# Antibody substitutions at an interface with ribosomal protein uL22

An arginine in a surface loop, with acidic residues on one side and nonpolar helix residues on the other, marks this site on the bacterial large ribosomal subunit protein uL22. The binder is an antibody Fv. Every structure and outcome here is computed, and none is measured.

Target sequence: METRAILRFVRVPPRKARLVIDLIRGRDVQEAVTIVRFTPKRAARVIGKVLRSAMANAQHNHGVRDVDRLYVKAAFVNEGPRWKRWTPRAMGRATPIRKRTSHITIVLDERPAS

Starting Fv: VH: QVQLQESGPGLVKPSETLSLTCTVSGFIIGRDWLHWVRQAPGKGLEWLGVILPNGIEFYNTPFTSRLTISVDTSKNQFSLKLSSVTAADTAVYYCARDDSEGTMHWGQGTLVTVSS VL: EIVLTQSPDFQSVTPKEKVTITCRASQSVSSSRHWYQQKPDQSPKLLIKHRDERESGIPSRFSGSGSGTDFTLTINSLEAEDAATYYCQQRSGLLRTFGQGTKLEIK

The two are predicted to dock like this:
Amino acid sequence: METRAILRFVRVPPRKARLVIDLIRGRDVQEAVTIVRFTPKRAARVIGKVLRSAMANAQHNHGVRDVDRLYVKAAFVNEGPRWKRWTPRAMGRATPIRKRTSHITIVLDERPAS
Amino acid sequence: QVQLQESGPGLVKPSETLSLTCTVSGFIIGRDWLHWVRQAPGKGLEWLGVILPNGIEFYNTPFTSRLTISVDTSKNQFSLKLSSVTAADTAVYYCARDDSEGTMHWGQGTLVTVSS
Amino acid sequence: EIVLTQSPDFQSVTPKEKVTITCRASQSVSSSRHWYQQKPDQSPKLLIKHRDERESGIPSRFSGSGSGTDFTLTINSLEAEDAATYYCQQRSGLLRTFGQGTKLEIK
């Protein structure tokens, strides 16, 4: 049974988020948790929250409870809107800064029994 | 198809450093986990360690002080260095890649003998 | 630390017979239990992944099962070409562990 978690409008650039997402795609959930834990990046902390939310969603589905069989069936990052920031400058003019955001999706499922 | 080939000296003297290189063809090193496994003559398989695409290294406990695994993406190669070797380190050494679908792809193995 | 203990260490079997190899983990592990076949002077070959999924190209006489700490590899109707050493592997986080191996000979 498929379960998912989505975190939208994350202030992490899509490229940085994808570097972590690509490490966990297809992996058993136990491996994915370990990868995220050992990756010292803000993107990894955010993705860890999404992964934990997907795991909690899987647990709420009482029809499926072999946690040892959970794997990351799909994981992807969509580009979100860009946020503009203005930083003060000494010459009285703010400099626009464009910050990319991301929508992070993690889909968990149980591996099929033979 | 992806191929892995181990290379390096077949004979290493005790107390020196064993150094092996795994050359990967048919695939660019980038997403898969890269492992080293060894097998002493007549013995079972012994997992040594892994390096992940983001540079995380994880070593089997007996080897944490002596083993280094590294990647050279420009040459599509990864390497093993095992310091302070003894006769107990004589083995066939395999490189392997672990794809995200759970399939391990093994090299052919190379025998390294530690002898004076 | 996880230790995998296989049983038997060695077995001499007649072709066409059923063979069961067991692998016991020292503690409960994930269902990602792999089985490898290794013939003399060859690299290990993956037979079963994730406890019970046959790798592509592996004959249907090979099957895997188990849960918790106890896992099995079954070979129905053994063939002469199945003479080899068999290893179970567990995969917990970043750690990989192999069992000590089971050698099958065919008579």

Numbering is sequential along each chain. Binder residues are marked VH or VL, and unmarked residues belong to the target. Initially, the loop arginine, Arg27, pairs with VH Asp98, while Glu31 pairs with VL Arg91 and VL Arg96. Each design is built from and compared with the baseline, the best design so far.

## Design 1

Lysine in place of VL Val29 with tyrosine in place of VL Arg91 is predicted to be neutral. The tyrosine gives up the Glu31 salt bridge but removes a like charge beside Arg27 and hydrogen-bonds to Asp28. The lysine stays peripheral, and VL Ser31 loses its bonding to Asp68. Gains and losses may cancel.

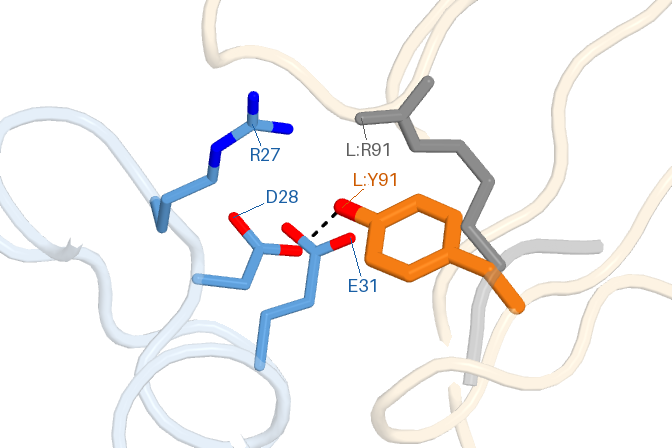
Tyrosine (orange) in place of VL Arg91 (gray), with target residues Arg27, Asp28 and Glu31 (blue). These views use one predicted model apiece and draw its polar contacts as dashes; the text follows the consensus of the predictions, so the two can differ.

## Design 2

With aspartate in place of VH Ser100 and serine in place of VL Arg91, the design ranks far worse. The original residues rest against Gly26 and pair with Glu31, respectively. The new complex cannot be modelled reliably, so contacts offer no explanation.

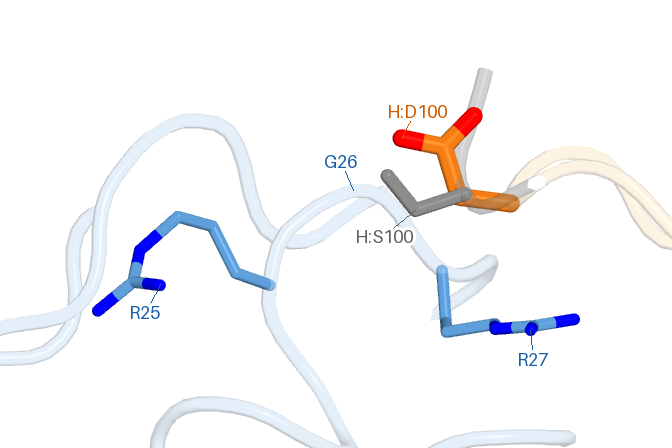
Aspartate in place of VH Ser100, with Arg25, Gly26 and Arg27.

## Design 3

Glycine in place of VH Arg31, arginine in place of VH Asn54, valine in place of VL His50 and serine in place of VL Arg51 have a strongly negative predicted effect. The replaced side chains bond to Asp22, Thr39, Arg111 and Asp66, respectively. Removing them together may cost too much polar pairing, although no dependable structure emerges to show this.

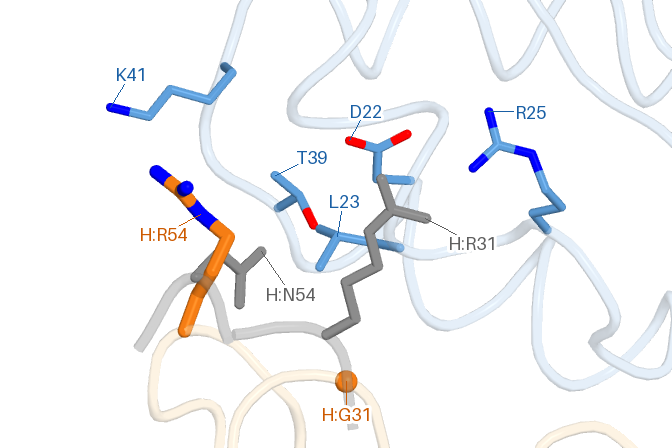
Arginine in place of VH Asn54 and glycine in place of VH Arg31, with Asp22, Leu23 and Thr39.

## Design 4

Alanine in place of VH Trp33, lysine in place of VL Ser32, histidine in place of VL Gly93 and tyrosine in place of VL Leu94 come out far behind in the prediction. Alanine probably cannot reproduce tryptophan's packing against Arg27, Glu31 and Ile35, but the new placement is uncertain and no single cause is isolated.

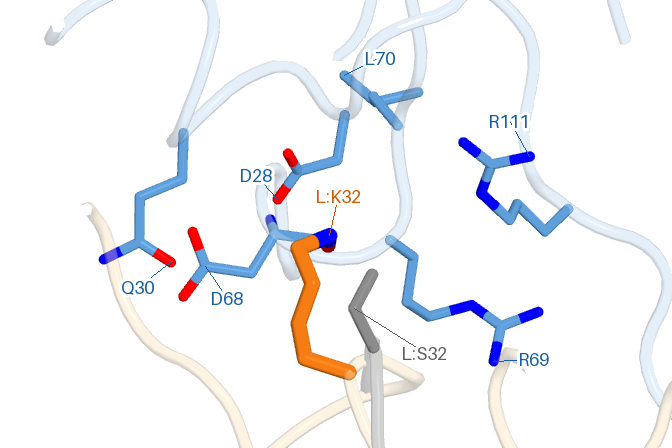
Lysine in place of VL Ser32, with Asp28, Gln30 and Asp68.

## Design 5

Lysine in place of both VL His50 and VL Arg96 leaves predicted binding essentially unchanged. VL Lys96 keeps the Glu31 salt bridge without crowding Arg27. Possibly offsetting this, VL Lys50 exchanges a hydrogen bond to Arg111 for a like-charge approach, and VH Asp98 loses its backbone bond to Arg27.

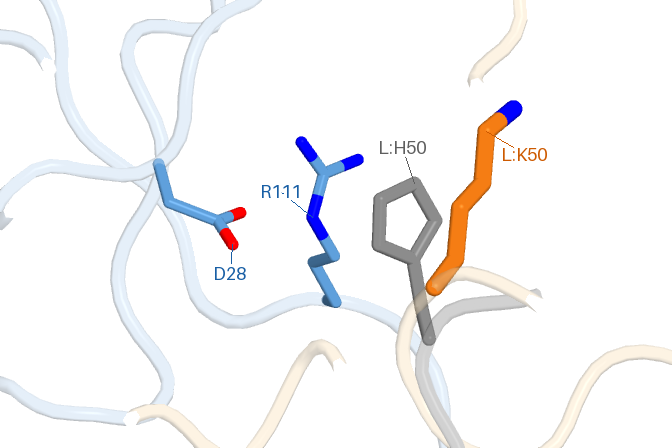
Lysine in place of VL His50, with Asp28 and Arg111.

## Design 6

Tyrosine in place of VH Trp33 with asparagine in place of VL Arg91 ranks better. Tyrosine preserves aromatic packing against Arg27 and Ile35 and adds a hydrogen bond to the Leu23 backbone. Asparagine makes no lasting contact, giving up the Glu31 salt bridge but perhaps easing repulsion with Arg27. Both substitutions enter the baseline.

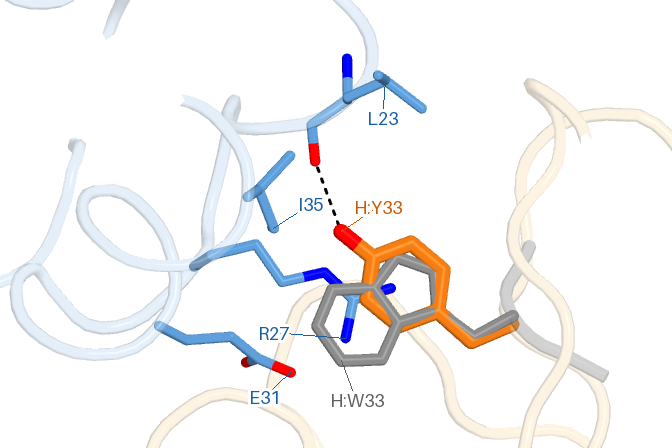
Tyrosine in place of VH Trp33, with Leu23, Arg27 and Ile35.

## Design 7

Glutamate in place of VH Asp98 and glutamine in place of VH Ser100 reduce predicted binding. The longer acid still pairs with Arg27 near Glu31, the glutamine only grazes the target, and VL Ser30 gains bonds to Asp28 and Gln30. These contacts do not explain the decline.

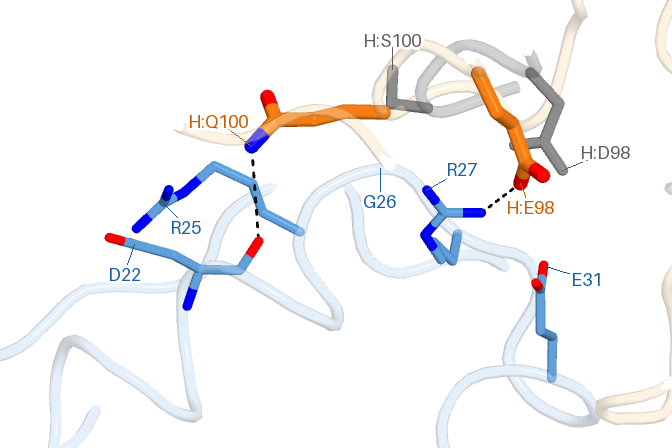
Glutamine in place of VH Ser100 and glutamate in place of VH Asp98, with Gly26, Arg27 and Glu31.

## Design 8

Asparagine in place of VL Ser31 with arginine in place of VL Ser32 is predicted to be deleterious. The asparagine stays against Asp68 but loses serine's packing with Arg69. The arginine replaces hydrogen bonding to Asp28 with a salt bridge, yet lies near Arg111, where repulsion may outweigh that gain.

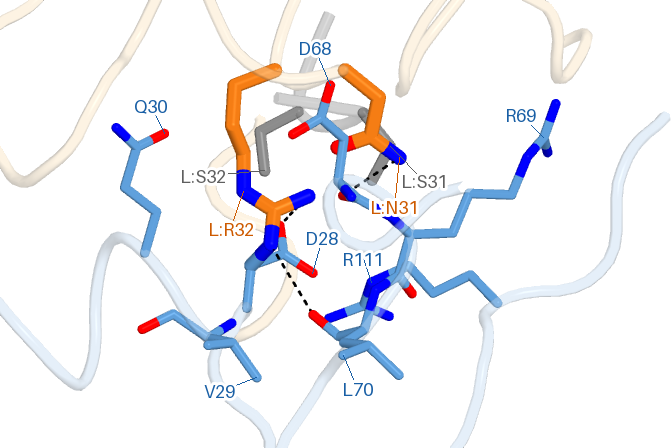
Asparagine in place of VL Ser31 and arginine in place of VL Ser32, with Asp28, Asp68 and Arg111.

## Design 9

Phenylalanine in place of VH Ile56, proline in place of VH Asp99, isoleucine in place of VL Val29 and leucine in place of VL Asp52 together rank about level with the baseline. Phenylalanine extends packing from Thr39 to Pro40, while the new isoleucine remains marginal. The added packing may offset losses: proline drops a backbone bond to Arg27, leucine cannot pair with Arg69, and VL Arg51 loses its Asp66 salt bridge.

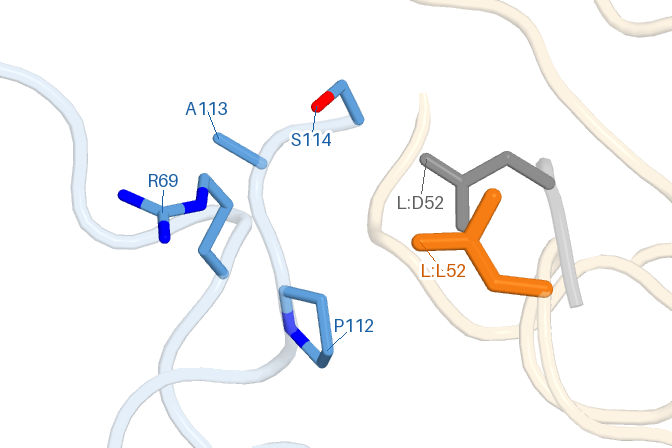
Leucine in place of VL Asp52, with Arg69 and Ser114.

## Design 10

For glutamine in place of VH Ser100 and arginine in place of VL Ser32, the predicted effect is negative. Glutamine, like serine, merely brushes the Arg27 loop. The arginine again pairs with Asp28 close to Arg111, suggesting the same repulsion as in design 8.

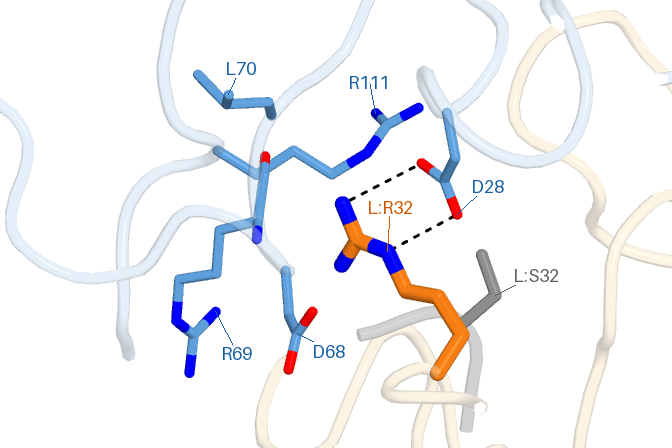
Arginine in place of VL Ser32, with Asp28 and Arg111.

## Design 11

Tyrosine in place of VH Phe58 with aspartate in place of VL Ser31 ranks worse. Either ring lies against Phe38. The aspartate gains a salt bridge to Arg69 but loses serine's hydrogen bonding to the Asp68 backbone, which may be worth more than an exposed ion pair.

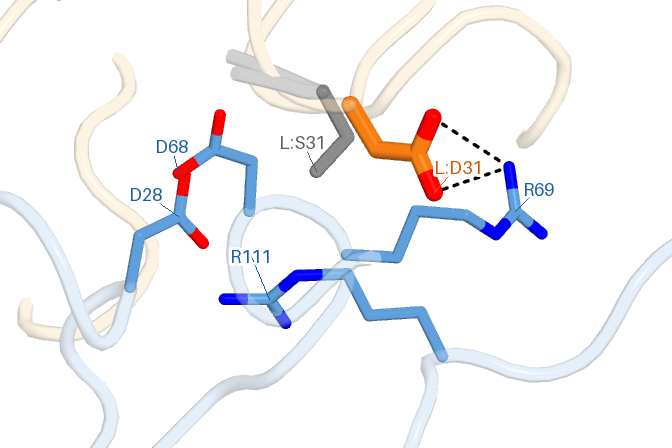
Aspartate in place of VL Ser31, with Asp68 and Arg69.

## Design 12

With leucine in place of VH Asn54 and methionine in place of VL Leu94, predicted binding is improved. Where asparagine meets Leu23, leucine reaches Leu19 and Lys41. The flexible methionine keeps contact with Glu31 and Ile35 and adds Thr34. Broader nonpolar coverage plausibly accounts for the gain, and both are carried forward.

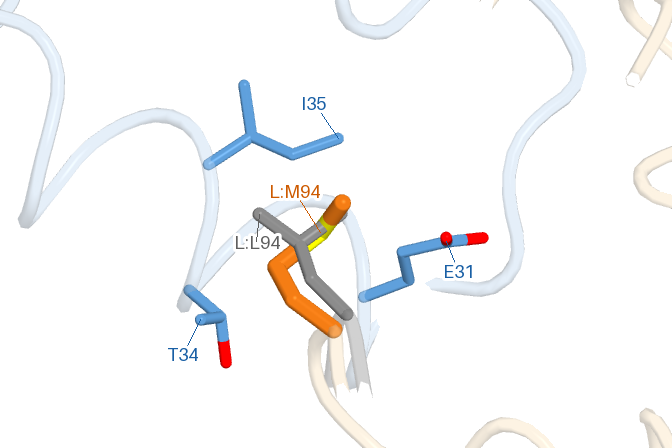
Methionine in place of VL Leu94, with Glu31, Thr34 and Ile35.

## Design 13

Asparagine in place of VH Gly102 and serine in place of VL Asp52 come out ahead in the prediction. Asparagine supplies a hydrogen bond to Arg27, which glycine hardly reaches. Serine forfeits the Arg69 salt bridge, but new bonds from VL His50 to Arg111 and from the VL Gly66 backbone to Ser114 may compensate. Both join the baseline.

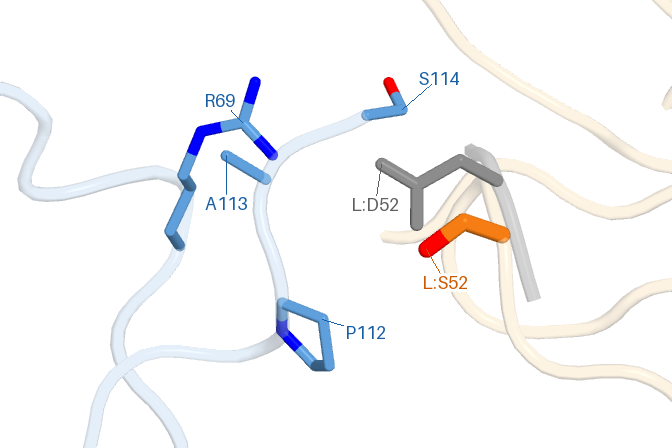
Serine in place of VL Asp52, with Arg69, Pro112 and Ser114.

## Design 14

Serine in place of VH Asn102 with lysine in place of VL Arg51 is predicted to be neutral. The serine hydrogen-bonds to Glu31 as well as Arg27. The lysine withdraws from Arg69, shedding both packing and a like-charge contact, and VL Gly66 releases Ser114. These changes appear to balance.

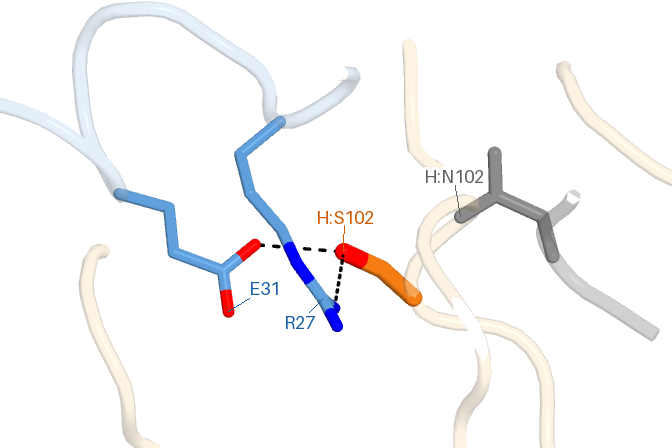
Serine in place of VH Asn102, with Arg27 and Glu31 and the old binder overlaid on the new pose.

## Design 15

Glutamine in place of VH Ser100 and arginine in place of VL Ser32 leave predicted binding about unchanged. On this baseline, glutamine bonds to the Asp22 backbone, while arginine lies against Asp28 and Gln30 and pairs with Asp68. It no longer crowds Arg111, which may be why the pair fares better than in design 10.

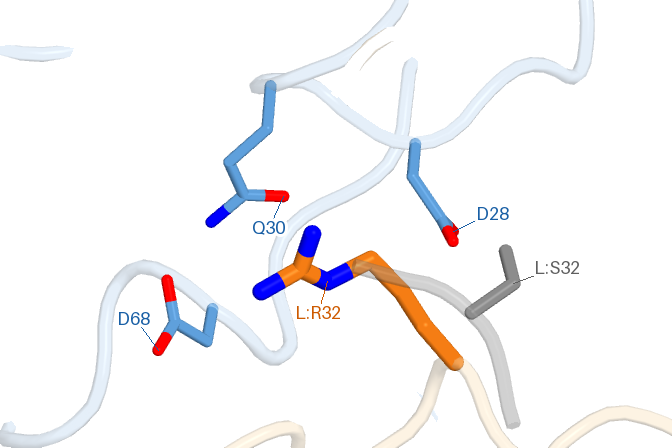
Arginine in place of VL Ser32, with Asp28, Gln30 and Asp68.

## Design 16

Lysine in place of VH Arg31, glutamate in place of VH Asp98, arginine in place of VL Ser32 and lysine in place of VL Asn91 have a positive predicted effect. Whereas serine bonds only to Asp28, arginine forms salt bridges with Asp28 and Glu31, hydrogen-bonds to Gln30 and touches Asp68. VL Ser31 also gains bonding to Asp68. The glutamate keeps the Arg27 salt bridge, VH Asn102 loses its Arg27 bond, and neither lysine forms a bond. The arginine's network is a plausible source of the gain, though it is not isolated. All four are carried forward.

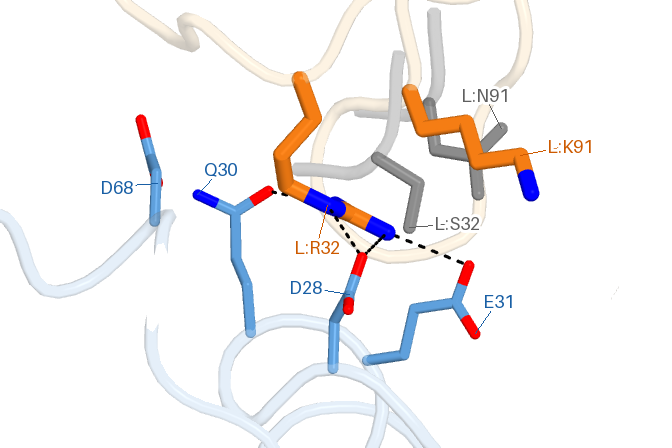
Arginine in place of VL Ser32 and lysine in place of VL Asn91, with Asp28, Gln30, Glu31 and Asp68.

## Design 17

With glutamine in place of VH Leu54 and tyrosine in place of VL Arg32, the design ranks far worse. Glutamine retains Leu23 but loses Leu19 and Lys41, and tyrosine only skims Asp28. VL Ser31 and VL Arg51 also lose their bonds to Asp68 and Asp66. VL Lys91 takes over the salt bridges to Asp28 and Glu31, apparently without making up the losses.

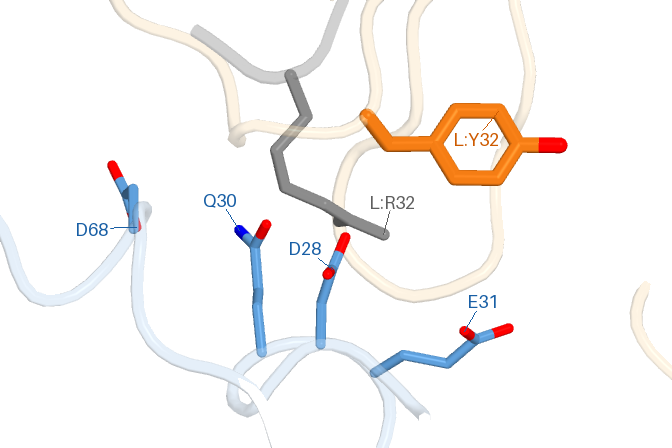
Tyrosine in place of VL Arg32, with Asp28, Gln30, Glu31 and Asp68.

## What the predictions favor

Design 16 is the best overall. It ranks far better than the starting Fv, and its interface is predicted with confidence.

Final Fv: VH: QVQLQESGPGLVKPSETLSLTCTVSGFIIGKDYLHWVRQAPGKGLEWLGVILPLGIEFYNTPFTSRLTISVDTSKNQFSLKLSSVTAADTAVYYCAREDSENTMHWGQGTLVTVSS VL: EIVLTQSPDFQSVTPKEKVTITCRASQSVSSRRHWYQQKPDQSPKLLIKHRSERESGIPSRFSGSGSGTDFTLTINSLEAEDAATYYCQQKSGMLRTFGQGTKLEIK

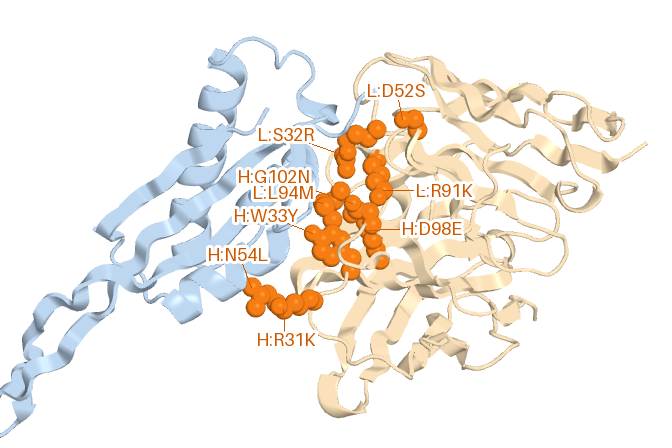
The final complex, with the target pale blue, the binder pale orange and side chains that differ from the start as orange spheres.

Every design changes several residues, so preferences at single positions are inferences. Around Arg27, the predictions favor an acid at VH 98 and an aromatic ring at VH 33, where tyrosine both packs and hydrogen-bonds. Along the helices, they favor nonpolar side chains: leucine at VH 54 against Leu19 and Leu23, methionine at VL 94 against Thr34 and Ile35, and a ring at VH 58 against Phe38.

The acidic patch of Asp28 and Glu31 suits a basic residue at VL 96 and arginine at VL 32, provided that this arginine stays clear of Arg111. Serine suits VL 31 beside Asp68, and suffices at VL 52.

The predictions disfavor designs that trade Asp68 hydrogen bonding for an Arg69 salt bridge, strip several polar contacts at once, remove the VH 33 ring, or give up the VH 54 packing and the VL 32 network together.